Student: The target is a bacterial PhnB-like domain-containing protein: MSGKIITAEFTLNGQKFLALDGGPYFHFNEAISMTLECENQQEIDYYWEKLSHVKEAEQCGWVKDQFGLSWQIVPHNMAELLQTEAQMKALMKMKKIVIRELENAGK

The starting binder is an antibody Fv, its heavy (H:) and light (L:) chains each numbered sequentially: VH: QVQLQQSGPRLVRPSQTLSLTCAISGDSISKFNILSSWIRQSPSRGLEWLGRTYGSGSGRNEYAVSVKSRITVNPDTSRNQFTLQLNSVTPEDTALYYCAREFIYMGYEVIFYWGQGTLVTVSS VL: QSALTQPASVSGSPGQSITISCTGTSSDIGGYNYVTWYQQHPDKAPKVLLYYVNRKGSGVSSRFSGSKSGNTASLTISGLQAEDQADYHCSSVASDGKWVFGGGTKLTVL

Co-folded model of the target and the binder:
């Protein structure tokens, strides 16, 4: 064990978080994830690039960052984009969410 | 286009193990929010969900209580397929067996993809 | 046997409306919106008809609608047609994350 616990504070979207270095005993899993609701494709692309660290974890808007934490990078109106079976099947094949493809699947 | 193709024997003797395979094309088994499952259908019980395996993450399987002591569902990621093994079968296990893919996303859970079905008869 | 209760059979004449019920518990239909209906013609796999209570699957006619109240979900078919003759299954997800199915309903179009 390293013997020293280090904490850090950070803010995301106006919400304050406290991170604790708990050592090597604990691992994140997909049962818990952070959701980022994006206004447009540019915002989705930005966060996708900044957060995705594990290529194998990329699917349906999900990424896993360098710490093993899972994120869902989704448009703010995702419920409106998942109204049909075609839209859901389109999402099932995506890695990064492409808003226009979901809109087109719904037509 | 996602397709599920089933294979396996159609006749199994009582007390033996029923084994079926489901091959996935057009999609990867290794997606954490798309699960691989087996469902069977008989005249007396209708459709009956048997169990599922996760294509990523923990690898923890879930099984229906009615078969939990006898069932195993295994992914084979190298062949993009998954299997059903049901031990110690009796004539009550005679059914039409389907493999399926379950989609779980943001509060939705739906079974959109089904295999063609395999009628398995358990008799002497 | 089945965790959800459906009538074994229903019948109707062309042009009529019929309703198929699916009754569960507060731990499945009553507690969650995962109600799914499947249409199954002879010798074919079930096909998603409705999901999430009332959302239509691909290519499903507007004549099909779904609802739930308390622990009972309902499938309504308006303007009944001969091609609607099939088996209809309901399902939900229970609080333990596992699927539960009804026993199925055979619809006969007279």
């Amino acid at each position: 064990m390293s013997g020293k616990i280090i904490t850090a504070e950070f803010t995301l979207n106006g919400q304050k978080f406290l991170a604790l270095d708990g050592g090597p005993y604990f691992h994140f899993n997909e049962a818990i994830s952070m959701t980022l609701e994006c206004e447009n494709q540019q915002e989705i692309d930005y966060y996708w690039e900044k957060l995705s660290h594990v290529k194998e974890a990329e699917q349906c808007g999900w990424v896993k960052d360098q710490f093993g934490l899972s994120w869902q990078i989704v448009p703010h109106n995702m419920a409106e984009l998942l109204q049909t079976e075609a839209q859901m099947k389109a999402l099932m094949k995506m890695k990064k969410i492409v808003i226009r493809e979901l809109e087109n699947a719904g037509k | 286009q996602v397709q599920l193709q089933q294979s396996g024997p159609r006749l199994v003797r009582p007390s033996q193990t029923l084994s079926l395979t489901c091959a996935i094309s057009g999609d990867s088994i290794s997606k954490f929010n798309i699960l691989s499952s087996w469902i069977r259908q008989s005249p007396s019980r209708g459709l009956e969900w048997l169990g599922r395996t996760y294509g990523s993450g923990s690898g923890r399987n879930e099984y229906a209580v009615s078969v939990k002591s006898r069932i195993t569902v295994n992914p084979d990621t190298s062949r993009n397929q998954f299997t059903l093994q049901l031990n110690s079968v009796t004539p009550e296990d005679t059914a039409l067996y389907y493999c399926a893919r379950e989609f779980i996303y943001m509060g939705y859970e739906v079974i959109f993809y089904w295999g063609q079905g395999t009628l398995v008869t358990v008799s002497s | 046997q089945s965790a959800l209760t459906q009538p074994a059979s229903v019948s109707g004449s062309p042009g009529q409306s019929i309703t198929i019920s699916c009754t569960g518990t507060s731990s499945d239909i009553g507690g969650y919106n995962y109600v799914t209906w499947y249409q199954q013609h002879p010798d074919k796999a079930p096909k998603v008809l409705l999901y999430y209570v009332n959302r239509k699957g691909s290519g499903v006619s507007s004549r099909f609608s779904g609802s739930k109240s308390g622990n009972t979900a309902s499938l309504t078919i308006s303007g009944l047609q001969a091609e609607d003759q099939a088996d209809y299954h309901c399902s939900s997800v229970a609080s333990d994350g596992k699927w539960v199915f009804g026993g199925g309903t055979k619809l006969t179009v007279l």

Tutor: All the structures and effects on binding here come from a prediction model, not from laboratory measurements.

Student: L:G57, in CDR-L2, only grazes the target's E85. Does L:G57N leave binding intact?

Tutor: No, it is predicted to impair binding, so the starting design remains the parent. The asparagine cannot be placed reliably, which leaves no contacts to explain the loss.

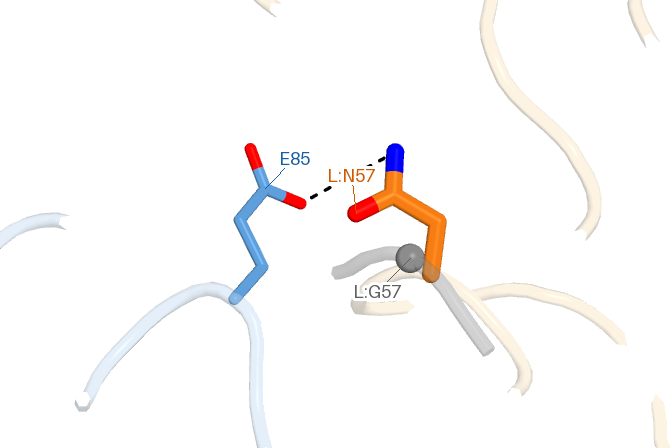
L:G57N beside target E85, with the old residue in gray, the new one in orange and the target in blue. These views use one predicted model apiece and draw its polar contacts as dashes; a bond that most other predictions lack is treated as absent in the text.

Student: H:F32, in CDR-H1, rests against target Q59 and W62, and its backbone hydrogen-bonds to Q59. Does H:F32I weaken the interaction?

Tutor: No, the modelled interaction is essentially unaffected, and the parent stays. Isoleucine keeps those contacts and also reaches target E30. A branched aliphatic side chain can apparently stand in for the ring.

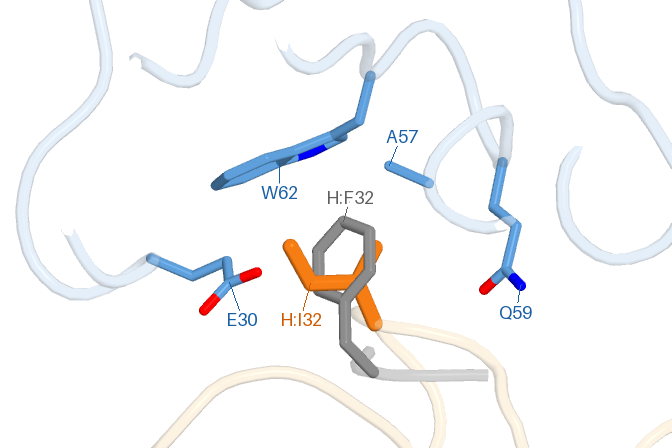
H:F32I with target E30, A57, Q59 and W62.

Student: H:F32M replaces that same ring beside target Q59 and W62. Is it beneficial, detrimental or neutral?

Tutor: Neutral in the prediction, so it is not kept. Methionine lies against target E30 and W62 and retains the backbone bond to Q59, while H:G26 loses its backbone hydrogen bond to target K93. In this parent, the position seems to accept several hydrophobic shapes.

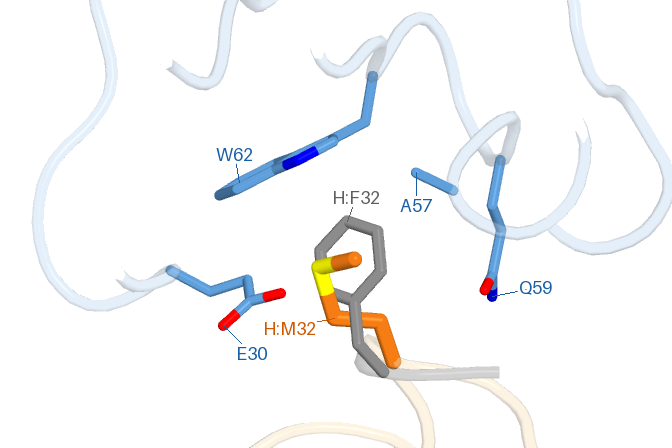
H:F32M with target E30, A57, Q59 and W62.

Student: H:Y105, in CDR-H3, touches target C60, M78, L82 and L91 and hydrogen-bonds to the C60 backbone. Does H:Y105V give a stronger binder, a weaker binder or no change?

Tutor: No predicted change, and the tyrosine stays. Valine reaches only target L91, but neighboring H:M106 picks up target L82, which may partly compensate. A residue with many contacts is not necessarily indispensable.

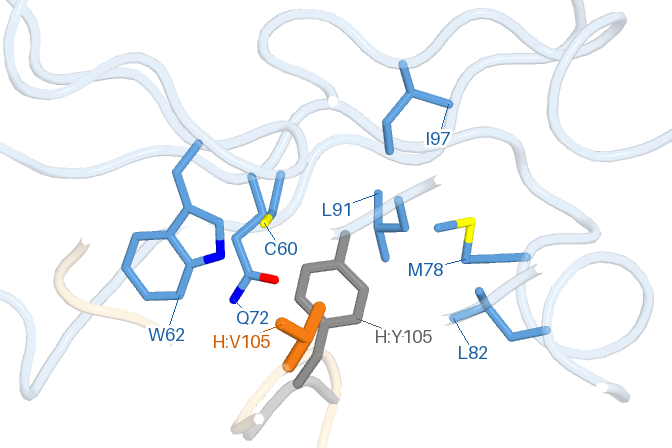
H:Y105V among target residues including C60, M78, L82 and L91.

Student: H:M106, also in CDR-H3, leans on the target's helical M78. Would the H:M106L variant bind more weakly than the parent, or more strongly?

Tutor: Probably neither; they are computed to be roughly equal, and the parent stands. Leucine just brushes target Q72 and M78, suggesting that the methionine's closer packing contributes little.

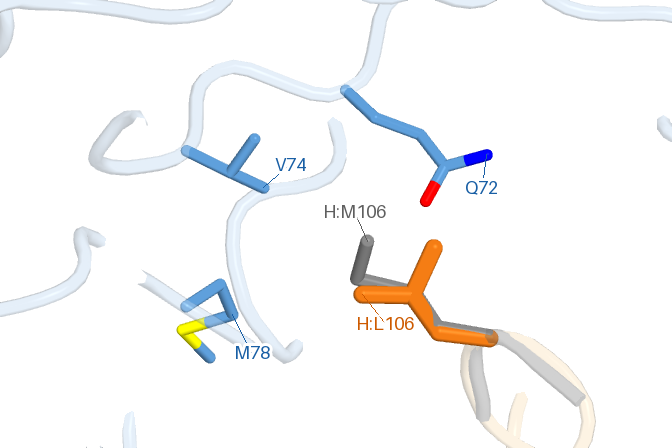
H:M106L with target Q72, V74 and M78.

Student: H:F103, in CDR-H3, sits against M88, L91 and M92 on a target helix. Tell me whether H:F103I makes binding better or worse.

Tutor: Neither; predicted binding looks about equal, so phenylalanine remains. Isoleucine holds only target M92, which gains contact with H:Y105 and loses it with H:Y113. H:Y108 also leaves target M88, and H:G26 loses its bond to target K93. The contacts don't explain why this costs so little, though staying hydrophobic may help.

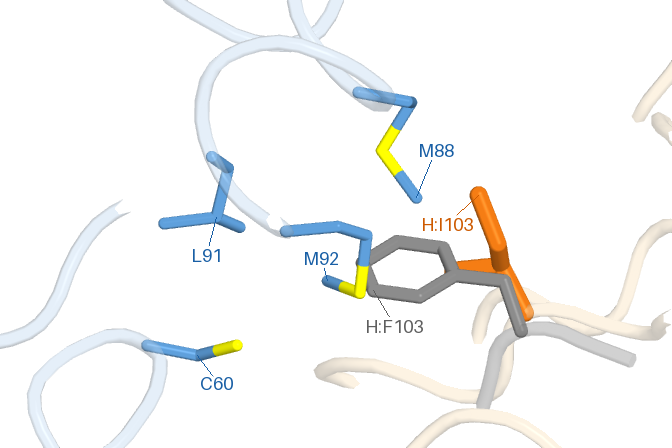
H:F103I with target C60, M88, L91 and M92.

Student: H:K31, in CDR-H1, lies along target Q59 and hydrogen-bonds to the backbone of target M92. Does binding survive H:K31G?

Tutor: Yes, it is essentially untouched in the model, and the parent is retained. Glycine hardly meets target Q59, and H:F32 stops packing there, but the H:N33 backbone gains a hydrogen bond to that glutamine. This may offset the missing lysine.

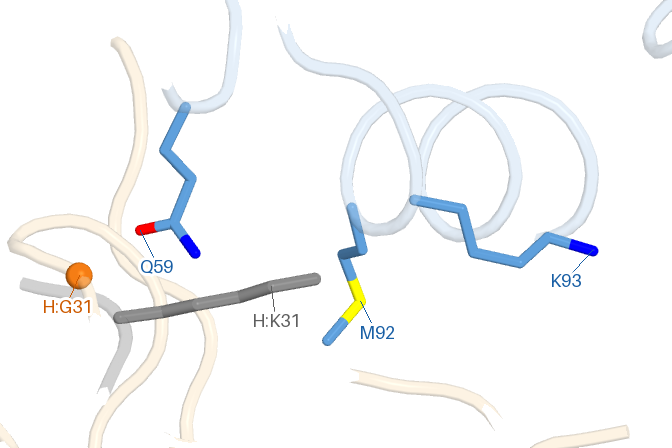
H:K31G with target Q59, M92 and K93.

Student: The framework residue L:Y51 hydrogen-bonds to the backbone of target T84 and E85 and presses on E85 and M88. Does L:Y51F weaken the interaction?

Tutor: No, the interaction is predicted to tighten, and this variant becomes the parent. Phenylalanine gives up the hydroxyl's hydrogen bonds and packs against target T84 as well as E85 and M88. Elsewhere, the bond from H:G26 to target K93 disappears. Burying a hydroxyl means stripping away its water, and perhaps the tyrosine's bonds do not repay that cost.

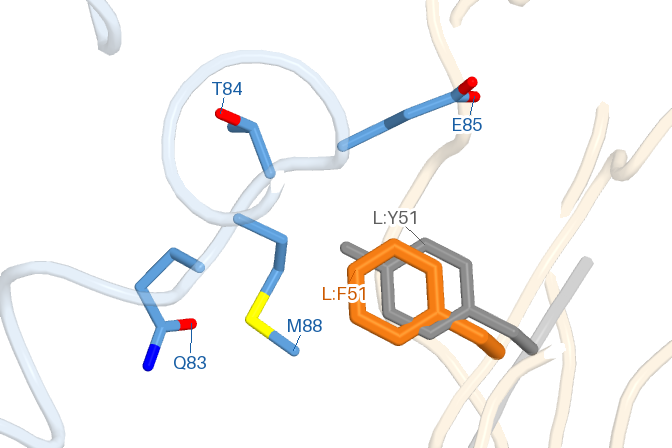
L:Y51F with target Q83, T84, E85 and M88.

Student: In this parent, H:F32 contacts target E30, Q59 and W62. Which label fits H:F32Y: beneficial, detrimental or neutral?

Tutor: Neutral, by the prediction, so it is not carried forward. Tyrosine keeps those partners and adds target A57 and a backbone bond to Q59, while L:K56 loses a backbone-to-backbone bond with target E85. The gains and the loss may cancel.

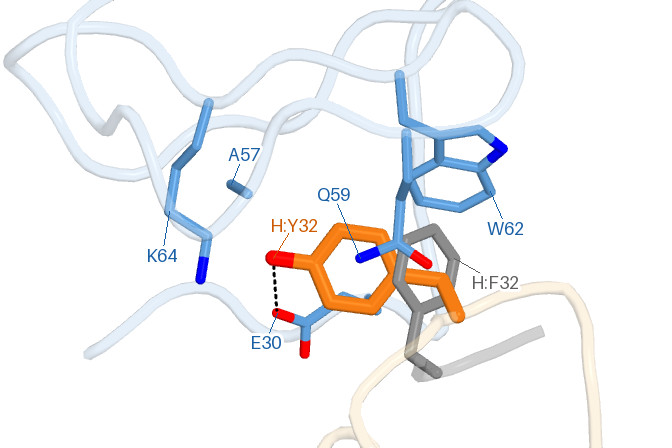
H:F32Y with target E30, A57, Q59, W62 and K64.

Student: L:F51 now covers target T84, E85 and M88. Where does L:F51P belong: stronger binder, weaker binder or no change?

Tutor: Weaker binder, as modelled, so phenylalanine stays. Proline makes no lasting contact with the target. It probably cannot span the distance the ring does, and its constrained backbone may also disturb the framework.

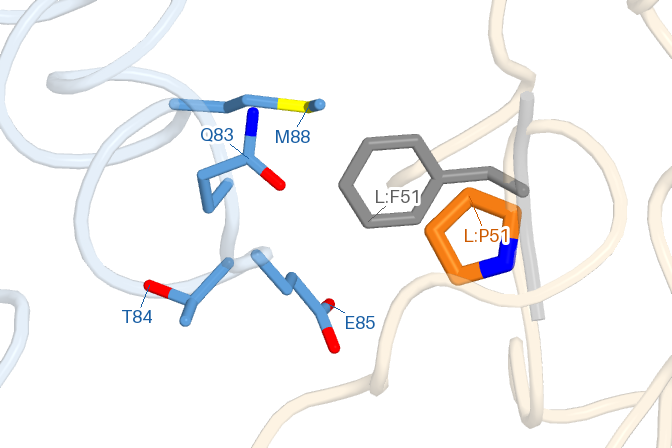
L:F51P with target Q83, T84, E85 and M88.

Student: H:Y108, in CDR-H3, rests on target L82 and M88. Would the H:Y108I variant bind more weakly or more strongly than the parent?

Tutor: More strongly, the model suggests, and H:Y108I joins L:Y51F in the parent. Isoleucine touches the same residues, and H:M106 gains packing against target M78. A compact nonpolar side chain may suit this greasy patch and let the loop settle, although its own contacts don't account for the gain.

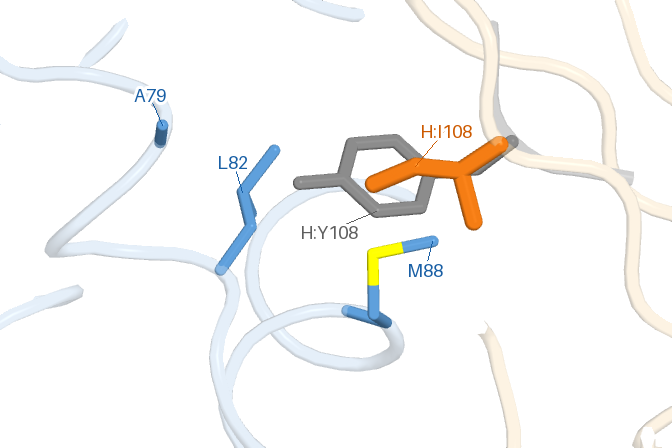
H:Y108I with target A79, L82 and M88.

Student: H:N33, in CDR-H1, hydrogen-bonds to target Q59 in the starting design, but now only skims Q59 and C60. Does H:N33L leave binding better or worse?

Tutor: Better, in the prediction, and this becomes the parent. Leucine nestles against target Q59, C60 and W62, with a backbone hydrogen bond to Q59. H:S58, in CDR-H2, also comes to touch target N29. Leucine is close to asparagine in size but nonpolar, which likely makes it a better partner for the cysteine and tryptophan.

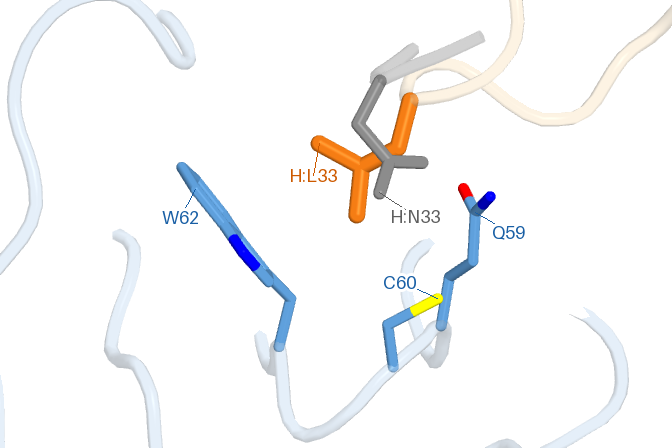
H:N33L with target Q59, C60 and W62.

Student: Next to that leucine, H:F32 touches target E30, Q59 and W62, with its backbone bonded to Q59. Does H:F32M leave binding intact in this parent?

Tutor: No, here it is expected to impair binding, and it is dropped. Methionine keeps the backbone bond but packs only against target W62. H:S58 parts from target N29, and H:M106 from target M78. The same mutation is neutral in the starting design, so its effect seems to depend on the surrounding sequence, though no single intervening mutation can be blamed.

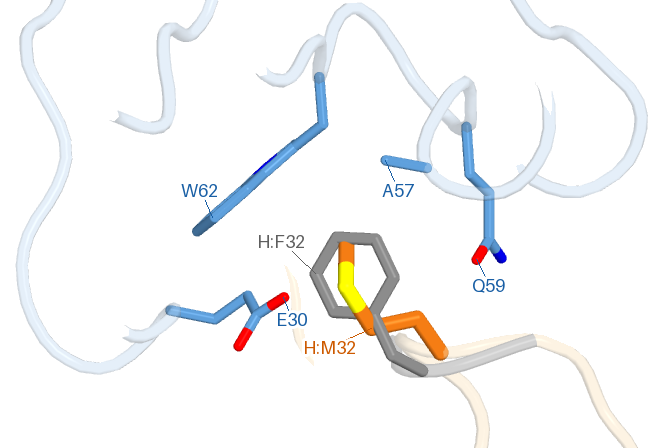
H:F32M with target E30, A57, Q59 and W62.

Student: H:F103 currently meets target C60, M88, L91 and M92. Does H:F103Y weaken the interaction?

Tutor: Yes, the computed interaction weakens, so the parent stands. Tyrosine contacts target K89 and M92 instead. H:Y105 gains target M92, while H:Y113 trades that contact for a hydrogen bond to target K89. H:L33 loses its backbone bond to target Q59, and H:S58 leaves target N29. The hydroxyl probably fits poorly among nonpolar residues and shifts the ring away from them.

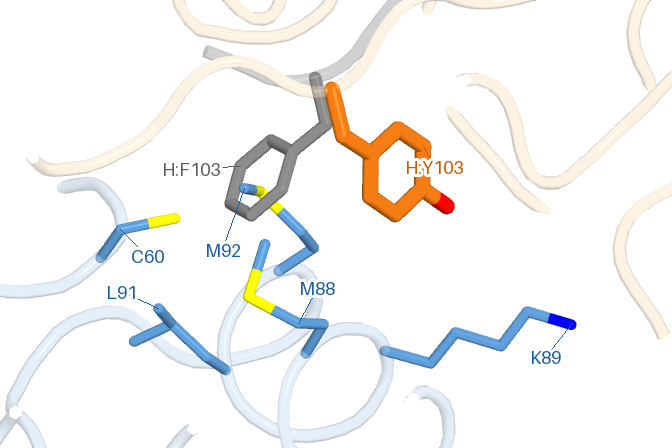
H:F103Y with target C60, M88, K89, L91 and M92.

Student: H:L33 lies against target Q59, C60 and W62 and bonds to Q59 through its backbone. Would you call H:L33T beneficial, detrimental or neutral?

Tutor: Detrimental, as predicted against the parent, so leucine stays. Threonine keeps the backbone bond and still touches target C60 and W62, but exchanges packing on Q59 for a side-chain hydrogen bond. H:S58 again loses target N29. As with asparagine, a polar group seems worth less here than leucine's nonpolar surface.

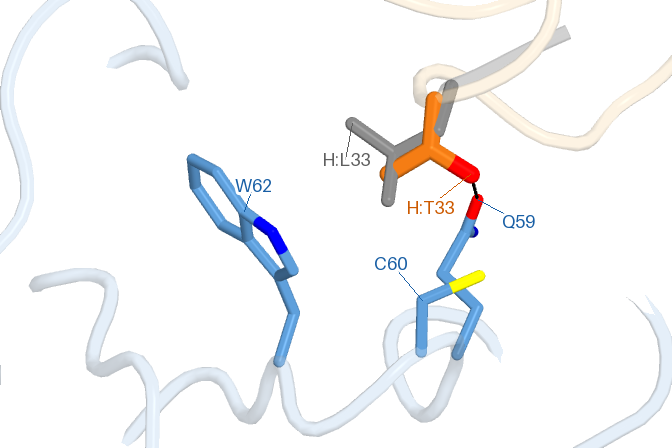
H:L33T with target Q59, C60 and W62.

Student: H:F112, in CDR-H3, lies across E85, M88 and K89 on the target helix. How does H:F112D sort: stronger binder, weaker binder or no change?

Tutor: A far weaker binder in the prediction, and it is not kept. Aspartate makes only glancing contact with target E85. Over in CDR-H1, H:F32 and H:L33 lose their backbone bonds to target Q59, and H:L33 its packing there too. The likely cause is that a broad hydrophobic contact gives way to a negative charge beside a glutamate.

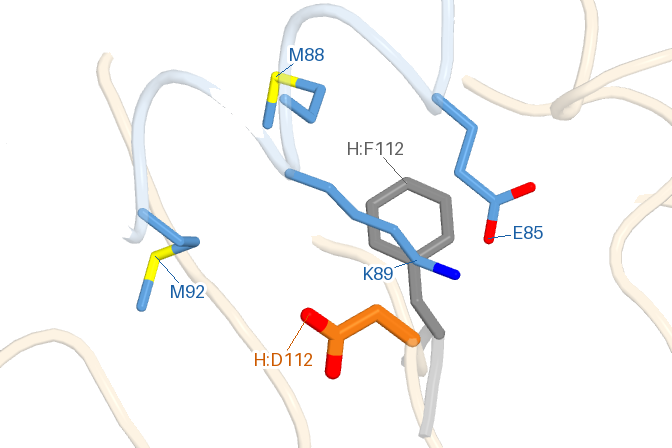
H:F112D with target E85, M88, K89 and M92.

Student: H:F103K replaces the ring that sits against target C60, M88, L91 and M92. Would that variant bind more weakly than the parent, or more strongly?

Tutor: Much more weakly, the model indicates, so the parent is unchanged. No trustworthy bound arrangement emerges from which to read contacts. Placing a charge against this nonpolar patch is plausibly costly, which fits isoleucine being tolerated and tyrosine being disfavored.

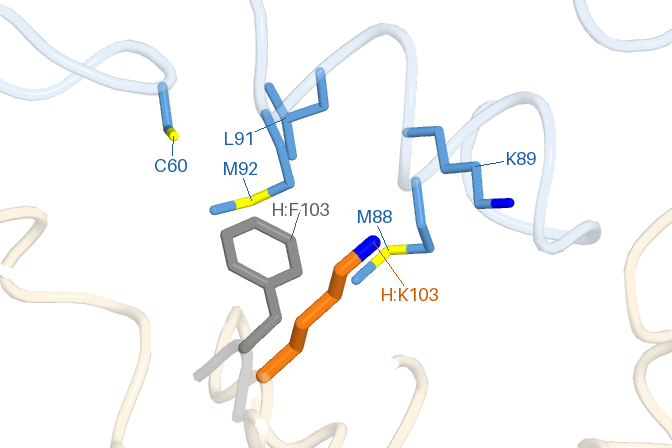
H:F103K with target C60, M88, K89, L91 and M92.

Student: Which design comes out best overall?

Tutor: The one carrying L:Y51F + H:Y108I + H:N33L. It is predicted to bind far better than the starting design, with moderate confidence in the modelled interface. Its sequence is: VH: QVQLQQSGPRLVRPSQTLSLTCAISGDSISKFLILSSWIRQSPSRGLEWLGRTYGSGSGRNEYAVSVKSRITVNPDTSRNQFTLQLNSVTPEDTALYYCAREFIYMGIEVIFYWGQGTLVTVSS VL: QSALTQPASVSGSPGQSITISCTGTSSDIGGYNYVTWYQQHPDKAPKVLLFYVNRKGSGVSSRFSGSKSGNTASLTISGLQAEDQADYHCSSVASDGKWVFGGGTKLTVL

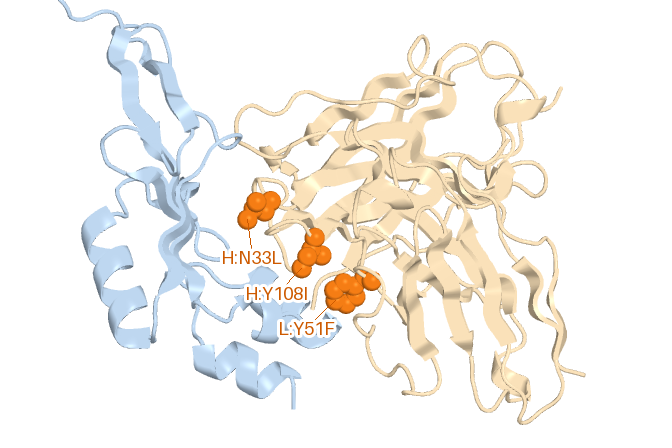
The whole final complex, with the target in pale blue, the binder in pale orange and the side chains of H:L33, H:I108 and L:F51 as orange spheres.

Student: What does this target want from a binder?

Tutor: The predictions favor nonpolar side chains against the target's helical stretch from E85 to M92 and nearby L82. That means phenylalanine at L:51 and H:112, isoleucine over tyrosine at H:108, and phenylalanine at H:103, where isoleucine also serves in the starting design. Against target Q59, C60 and W62, they favor leucine at H:33 and phenylalanine at H:32, both bonding to Q59 through the backbone. Isoleucine and tyrosine at H:32 look equivalent in earlier parents, and H:31, H:105 and H:106 each tolerate the one replacement tried.

They disfavor aspartate at H:112 and lysine at H:103 most strongly, both being charges in place of rings. They also argue against a ring hydroxyl at H:103 or L:51, small polar residues at H:33, proline at L:51, asparagine at L:57, and methionine at H:32 in the best design. Overall, predicted binding gains more from well-fitted nonpolar packing than from extra side-chain hydrogen bonds.